# Changing a nanobody against a Hymenobacter busanensis protein

The most distinctive residue at this site was a tryptophan, set in a loop beside strands bearing both hydrophobic and basic side chains. It belonged to the target, the gliding motility-associated C-terminal domain-containing protein of Hymenobacter busanensis.

Target sequence, possibly a single domain: MPNVITPNGDGRNDRFAPHGLVGTGWNLVVLNRWGKQVYRCDDYRNDWGAEASAGVYYFMLRNTRLGAKYKGTVEVIR

Starting nanobody: QVQLQESGGGLVQAGGSLRLSCAASGSISDDDLVGWYRQAPGKQREFVAISILGIPLYAGSVKGRFTISRDNAKNTVYLQMNSLEPEDTAVYYCNVNKNGVSYWGQGTQVTVSA

A model of the two together, with the target as the first chain:
């Protein structure tokens, strides 16, 4: 899982983009460091992160079909 | 609209346990963010334990001591608090976020004496 993104507009590492999730039915929820939900997507397509403020975020991923769940942190560095 | 009612707070000695309950007036699903937050005097409200997508998340200060759970049949969220410390003294608030709308209870006081 990626643990750092650098959304500076250069097209490189600008988004939270774990390998192999696109088109496979993964739900993503992102919380800020205070526990507030800042993003949700029922079928994540690697499109969160570009506008996110610098800081540490919690992510939660679930795929009900596969019975898989992950959680972790990602740091946004601008 | 969801109404939330907390219960189970009180005065307890350090090392003790309490179980908080939050009864919701409507159904809660795994897609809803549910959680417990606390606010000590003179401090900002901070998250304690959150559950969404069936995945719990805990603040570092309570990890291993507190457990969030829910009973979907009763529309109730719980916080089991073990090994309480005086620093856990605060008003504890239940929160449910449904479809981007946040609902809060009135809070329940937890006081941990040394």
């Amino acid at each position: 899982m990626p643990n750092v993104i650098t959304p500076n507009g250069d097209g490189r590492n600008d988004r939270f983009a774990p390998h192999g999730l696109v088109g496979t039915g993964w739900n993503l929820v992102v919380l800020n460091r205070w526990g507030k939900q800042v993003y949700r997507c029922d079928d994540y397509r690697n499109d969160w992160g570009a506008e996110a403020s610098a800081g540490v975020y919690y992510f939660m991923l679930r795929n009900t079909r596969l019975g898989a769940k992950y959680k972790g942190t990602v740091e946004v560095i601008r | 609209q969801v109404q939330l009612q907390e219960s189970g707070g009180g005065l307890v000695q350090a090392g003790g346990s309490l179980r908080l309950s939050c009864a919701a007036s409507g159904s809660i699903s795994d897609d809803d963010l549910v959680g417990w937050y606390r606010q000590a005097p003179g401090k900002q409200r901070e998250f304690v334990a959150i559950s969404i997508l069936g995945i719990p998340l805990y603040a570092g200060s309570v990890k291993g001591r507190f457990t969030i759970s829910r009973d979907n049949a009763k529309n109730t969220v719980y916080l089991q608090m073990n090994s309480l410390e005086p620093e856990d003294t605060a008003v504890y608030y239940c929160n449910v976020n449904k479809n981007g709308v946040s609902y809060w209870g009135q809070g329940t006081q937890v006081t941990v004496s040394a």

All structures and outcomes here were computed from models of the complex, not measured. Residues are numbered sequentially along each chain, without an antibody scheme. Every change was made in the binder, on the best design so far, called the incumbent.

At the start, the binder's CDR2 lay across target Val29, Leu31, Tyr58 and Met60, with backbone hydrogen bonds to target Lys69 and Lys71. In CDR1, binder Asp30 and Asp31 formed salt bridges with target Arg62.

## 1. Ile52 to Val

Changing Ile52 to Val in CDR2 was computed to be favorable. Valine covered target Val29 and Met60 as isoleucine had, and neighboring binder Leu53 gained contact with target Asn27. Trimming a carbon while staying nonpolar may have let the loop settle closer. This variant became the incumbent.

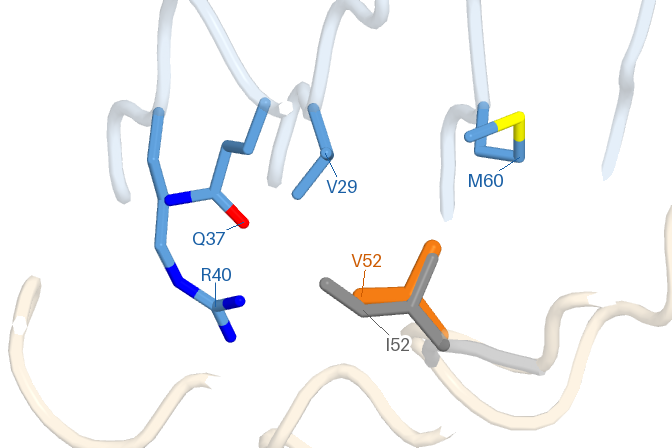
Ile52 to Val, with the old side chain gray, the new one orange, and target Val29, Gln37, Arg40 and Met60 blue. Dashes in these pictures mark polar contacts in a single prediction; some don't hold up in repeat predictions, and the text doesn't count them.

## 2. Gly54 to Asp

Gly54 to Asp, also in CDR2, left predicted affinity about the same. The backbone hydrogen bond to target Lys69 remained, and the carboxylate added a salt bridge to that lysine. Such pairs often barely repay the cost of shedding water, which may have applied here. The incumbent kept glycine.

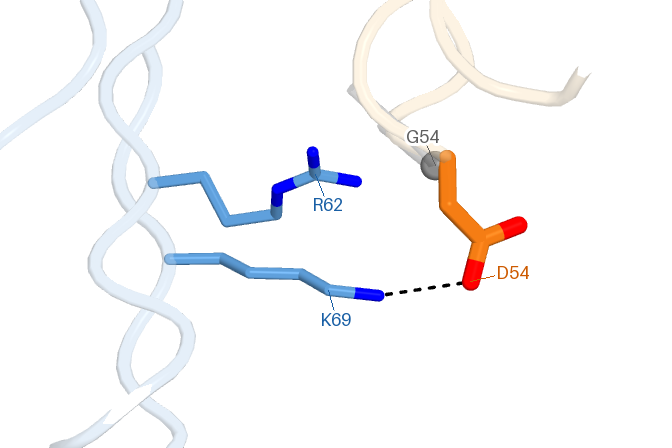
Gly54 to Asp, with target Arg62 and Lys69.

## 3. Gly54 to Asp, Leu57 to Asp

Pairing Gly54 to Asp with Leu57 to Asp was expected to reduce affinity greatly. No reliable binding pose emerged. Since Asp54 alone had been neutral, the comparison pointed to CDR2 position 57, where leucine had rested against target Tyr58. A carboxylate was probably a poor partner for that ring.

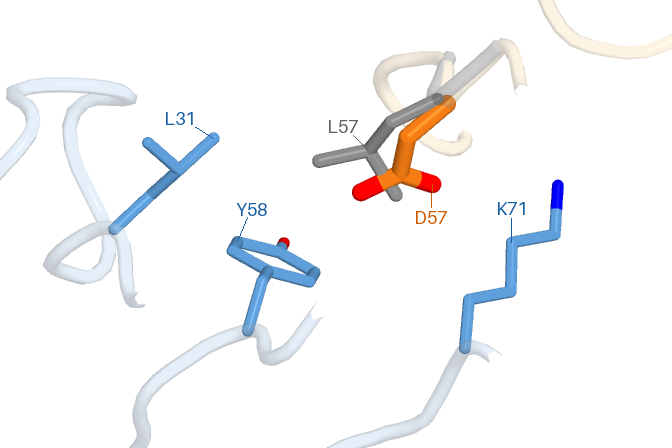
Leu57 to Asp, overlaid on the earlier pose, with target Leu31, Tyr58 and Lys71.

## 4. Ile55 to Tyr

The single change Ile55 to Tyr was computed to be strongly unfavorable. This CDR2 isoleucine had nestled against target Met60, Lys69 and Lys71, whereas the variant could not be placed with confidence. Lysine stems offer nonpolar surface, but the space between them may have been too tight for a ring.

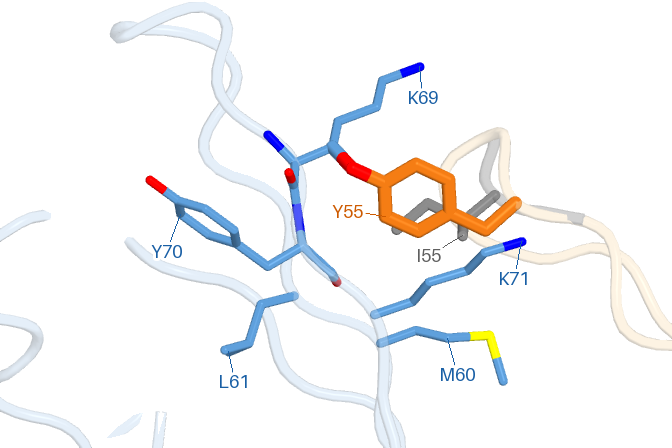
Ile55 to Tyr, with target Met60, Lys69 and Lys71.

## 5. Asp30 to Ala, Ile50 to Tyr, Leu53 to Gln

Together, Asp30 to Ala, Ile50 to Tyr and Leu53 to Gln were expected to reduce affinity sharply. Binder Asp30 had only grazed target Arg62 in the incumbent, but Ile50 had covered target Leu31 and Gly35, and Leu53 had spanned target Asn27, Val29, Met60 and Arg62. Disrupted CDR2 packing was a plausible cause, although the new pose was uncertain and no change was isolated.

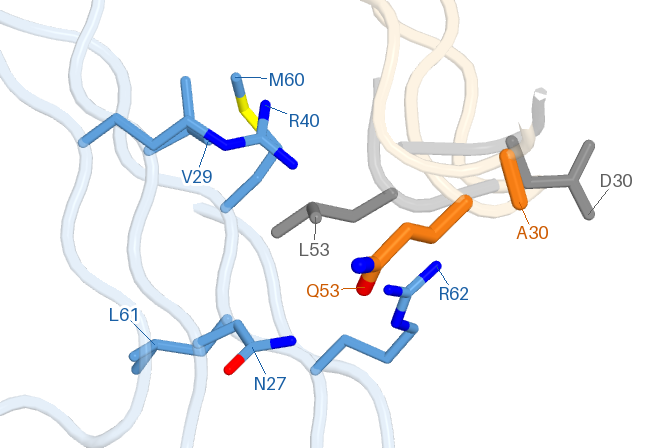
Leu53 to Gln and Asp30 to Ala, overlaid on the earlier pose, with target Asn27, Val29, Met60 and Arg62.

## 6. Asp31 to Gln, Val52 to Pro, Leu57 to Tyr

A variant carrying Asp31 to Gln, Val52 to Pro and Leu57 to Tyr was computed to be highly unfavorable. It gave no dependable complex. Glutamine removed a charge paired with target Arg62, proline constrained the backbone over target Val29 and Met60, and tyrosine added bulk beside target Tyr58. Any of these could have contributed.

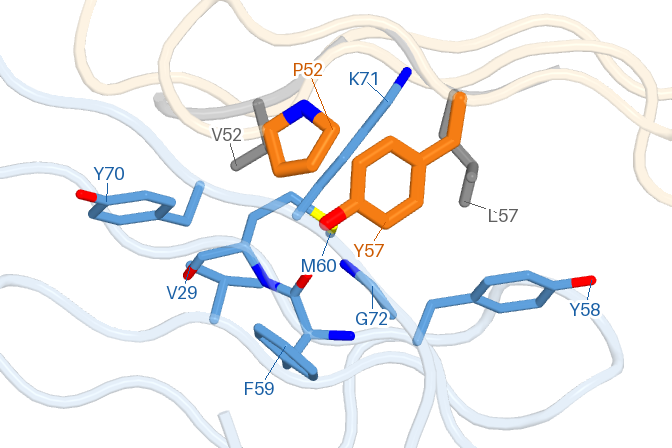
Leu57 to Tyr and Val52 to Pro, overlaid on the earlier pose, with target Val29, Tyr58 and Met60.

## 7. Val52 to Thr, Asn99 to Arg

Val52 to Thr with Asn99 to Arg was expected to reduce affinity. Threonine still touched target Val29 and Met60 and added a hydrogen bond to target Arg40, but binder Leu53 lost contact with that methionine. Position 99 in CDR3 had no consistent partner before or after. A hydroxyl may have unsettled the nonpolar patch, though the changes were not separated.

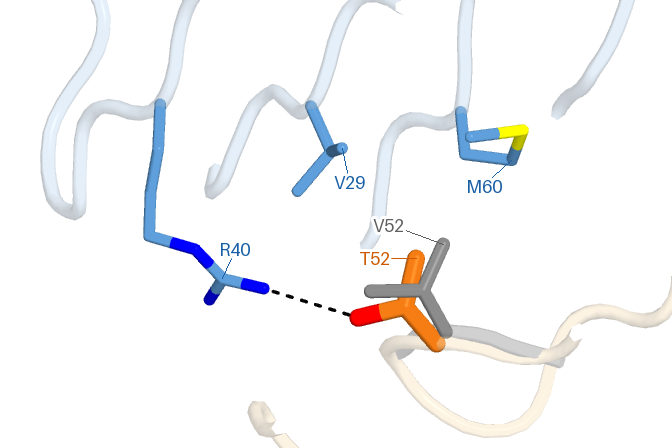
Val52 to Thr, with target Val29, Arg40 and Met60.

## 8. Pro56 to Tyr, Leu57 to Gln

Combining Pro56 to Tyr and Leu57 to Gln in CDR2 was computed to be very unfavorable. Proline had made a backbone hydrogen bond to target Lys71, and leucine had contacted target Tyr58. A polar amide could have weakened the latter contact, but with no trustworthy pose, the new tyrosine could not be cleared either.

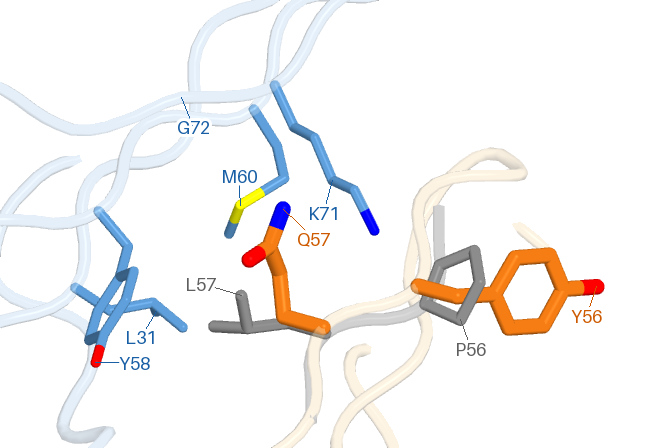
Leu57 to Gln and Pro56 to Tyr, overlaid on the earlier pose, with target Tyr58, Met60 and Lys71.

## 9. Ile50 to Val, Val52 to Thr, Leu53 to Asn

Ile50 to Val, Val52 to Thr and Leu53 to Asn were jointly expected to reduce affinity by a wide margin. Val50 scarcely reached target Leu31, while Thr52 retained its packing. Asn53 hydrogen-bonded to target Asn27 and Arg62 but gave up Val29 and Met60, and binder Asp31 lost its salt bridge. The polar contacts apparently could not replace what was lost.

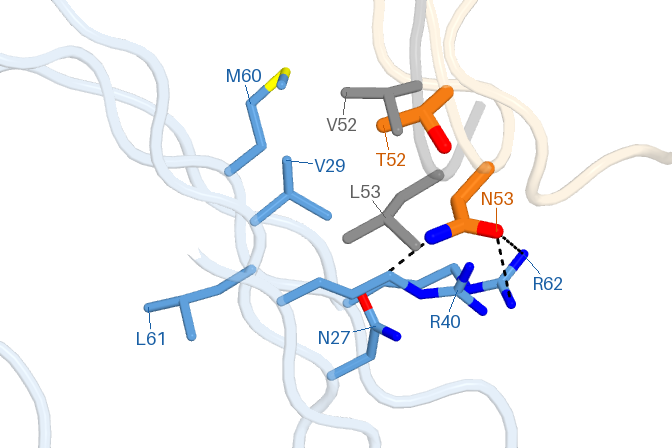
Leu53 to Asn and Val52 to Thr, with target Asn27, Val29, Met60 and Arg62.

## 10. Asp31 to Leu, Ile55 to Leu, Leu57 to Phe

The set of Asp31 to Leu, Ile55 to Leu and Leu57 to Phe was computed to be strongly unfavorable. Its pose was unresolved. The changes removed a salt bridge to target Arg62 and reshaped side chains facing target Met60 and Tyr58, suggesting that hydrophobicity alone was not enough.

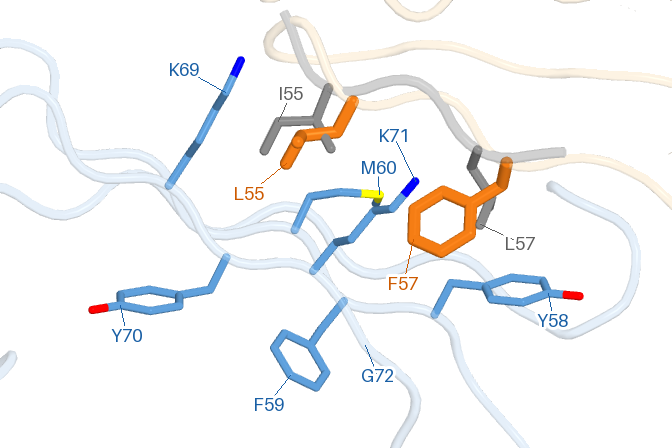
Ile55 to Leu and Leu57 to Phe, with target Tyr58, Met60, Lys69 and Lys71.

## 11. Leu53 to Tyr, Gly54 to Asn, Leu57 to Asp

Changing Leu53 to Tyr, Gly54 to Asn and Leu57 to Asp was expected to reduce affinity severely. No convincing pose was found. Aspartate facing target Tyr58, already implicated in variant 3, might have been sufficient, so little could be learned about the other changes.

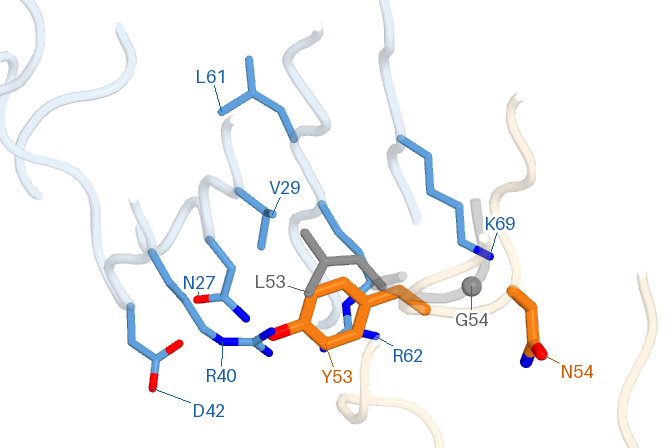
Leu53 to Tyr and Gly54 to Asn, overlaid on the earlier pose, with target Asn27, Val29, Arg62 and Lys69.

## 12. Ile50 to Thr

On its own, Ile50 to Thr was computed to be highly unfavorable. The nanobody adopted a different pose, with threonine touching and hydrogen-bonding to target Tyr58 instead of covering Leu31 and Gly35. The larger, nonpolar isoleucine probably helped hold the original orientation.

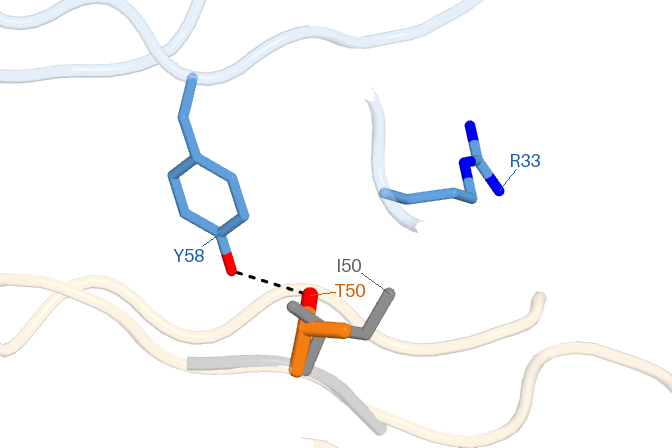
Ile50 to Thr, with the old binder overlaid on the new pose beside target Arg33 and Tyr58.

## 13. Leu33 to Ser, Leu57 to Tyr

Leu33 to Ser plus Leu57 to Tyr was expected to reduce affinity greatly. The complex was too uncertain to read. In CDR1, Leu33 had only brushed target Leu31 and Gln37, which made disturbed packing on target Tyr58 the likelier explanation, though an unproven one.

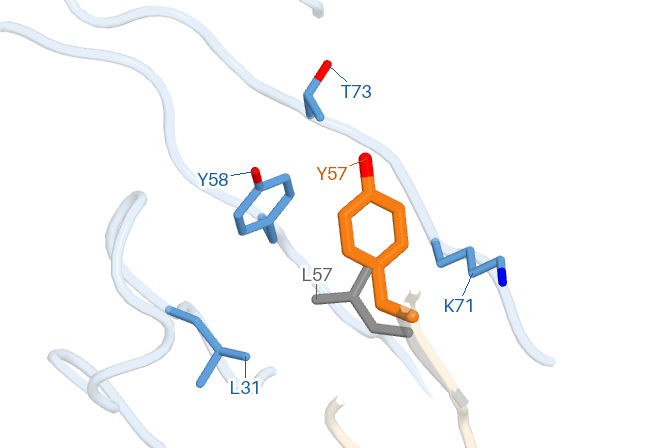
Leu57 to Tyr, with target Leu31, Tyr58, Lys71 and Thr73.

## 14. Leu53 to Asp

Leu53 to Asp alone was computed to be very unfavorable. An acid might seem suited to nearby target Arg62, but the variant had no reliable pose. Leucine had also covered target Val29 and Met60, and burying a charge there was probably costly.

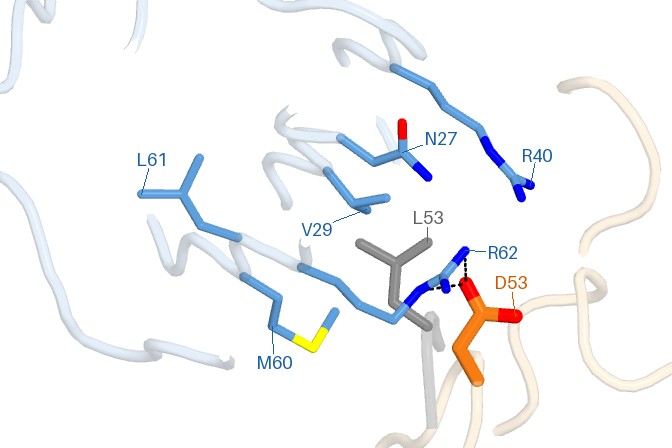
Leu53 to Asp, with target Asn27, Val29, Met60 and Arg62.

## 15. Pro56 to Ile, Asn99 to Arg

Pro56 to Ile together with Asn99 to Arg was expected to enhance affinity. Ile56 preserved the backbone hydrogen bond to target Lys71, and Arg99 found no consistent partner. Binder Tyr37 gained packing against target Gly35, while binder Leu53 lost its backbone bond to target Arg62.

These contacts did not clearly explain the gain. Isoleucine suits extended backbones, but neither change could be credited alone. Both entered the incumbent.

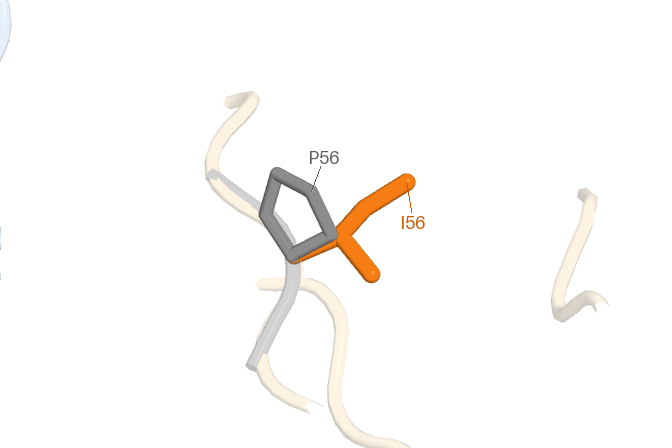
Pro56 to Ile, with no target residue near enough to draw.

## 16. Asp31 to Tyr, Leu33 to Asn, Asn97 to Asp

Asp31 to Tyr and Leu33 to Asn in CDR1, with Asn97 to Asp in CDR3, were computed to be favorable. Tyr31 lay against target Asn27, Arg40 and Asp42, with hydrogen bonds to Asn27 and Asp42 and a backbone bond to Gln37. Formerly marginal, position 33 now hydrogen-bonded to target Gln37 and the Gly35 backbone, and Asp97 bonded to the target's Gln37 backbone.

Binder Asp30 took over the salt bridge to target Arg62, and binder Asp32 paired with target Arg40. Framework Tyr37 and Phe47 lost packing on the target's tryptophan loop. The wider polar network plausibly outweighed that loss, and all three changes were carried forward as a group.

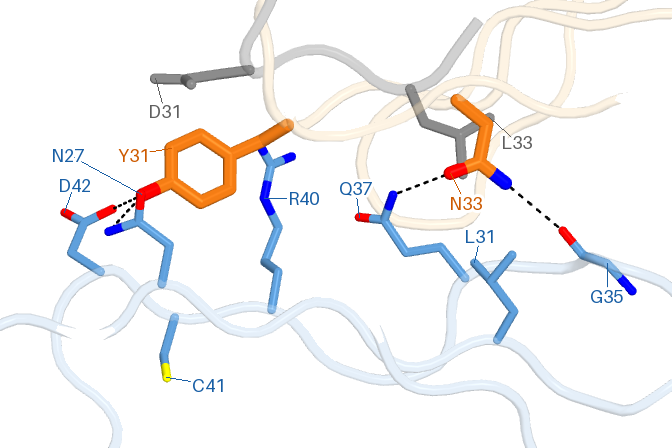
Asp31 to Tyr and Leu33 to Asn, with target Asn27, Gly35, Gln37, Arg40 and Asp42.

## 17. Leu53 to Asp, Asp97 to Tyr

Leu53 to Asp combined with Asp97 to Tyr was expected to reduce affinity sharply. The binder could not be confidently positioned. Aspartate at 53 had already been damaging alone, so any further cost of disturbing the bond to target Gln37 remained unknown.

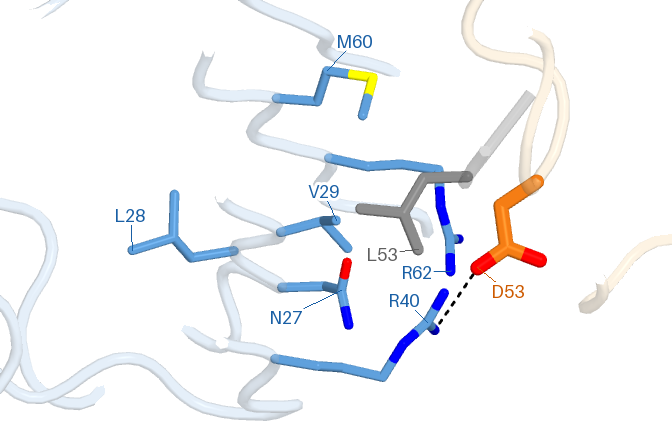
Leu53 to Asp, with target Val29, Arg40, Met60 and Arg62.

## 18. Ile55 to Val

Ile55 to Val was computed to be roughly neutral. Valine maintained the contacts with target Met60, Lys69 and Lys71. Set beside the tyrosine result, this suggested that a compact, beta-branched shape mattered more than the extra carbon. The incumbent kept isoleucine.

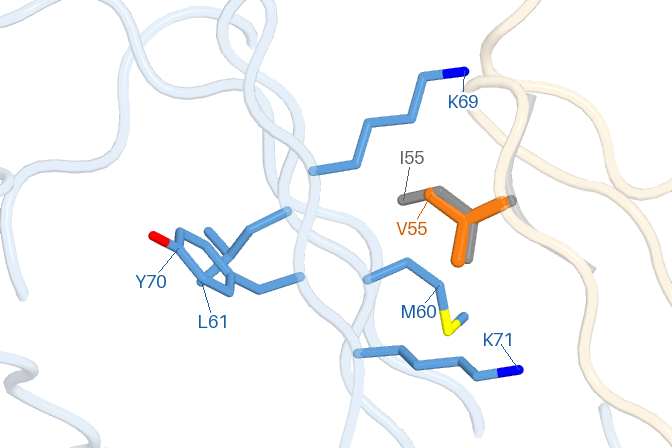
Ile55 to Val, with target Met60, Lys69 and Lys71.

## The final design and what the target wants

The best design was variant 16: QVQLQESGGGLVQAGGSLRLSCAASGSISDYDNVGWYRQAPGKQREFVAISVLGIILYAGSVKGRFTISRDNAKNTVYLQMNSLEPEDTAVYYCNVDKRGVSYWGQGTQVTVSA

It carried Asp31 to Tyr, Leu33 to Asn, Ile52 to Val, Pro56 to Ile, Asn97 to Asp and Asn99 to Arg. Together these were expected to enhance affinity greatly over the start, with moderate confidence in the modelled interface. Binder Arg99 now touched target Arg40, a pairing of like charges with uncertain value.

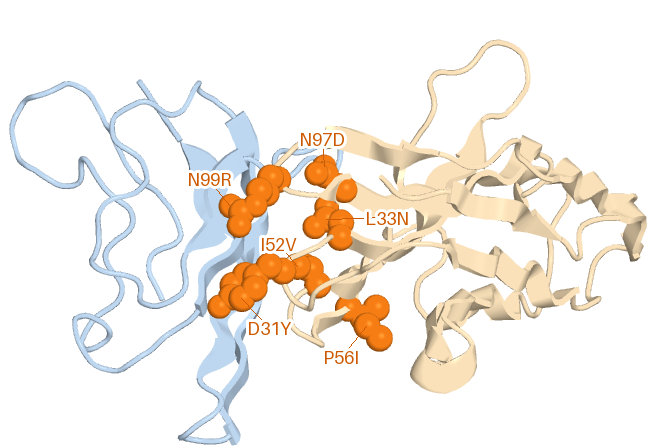
The final complex, with the target pale blue, the binder pale orange and side chains differing from the start as orange spheres.

The predictions favored a closely fitted aliphatic CDR2. That meant Ile50 on target Leu31 and Gly35, Val52 and Leu53 on target Val29 and Met60, isoleucine or valine at 55 against target Met60, Lys69 and Lys71, and Leu57 on target Tyr58. Binder positions 54 and 56 made backbone hydrogen bonds and accepted some side-chain variation.

Around that core, the models favored tyrosine at binder position 31 together with hydrogen-bonding residues at 33 and 97 near target Gln37, plus acids at binder positions 30 and 32 for target Arg62 and Arg40. They argued against aspartate at binder positions 53 or 57, threonine at 50 and tyrosine at 55. Every variant replacing Leu57 fared much worse, although each also carried other changes. Added hydrogen bonds accompanied a predicted gain only where the hydrophobic core stayed intact.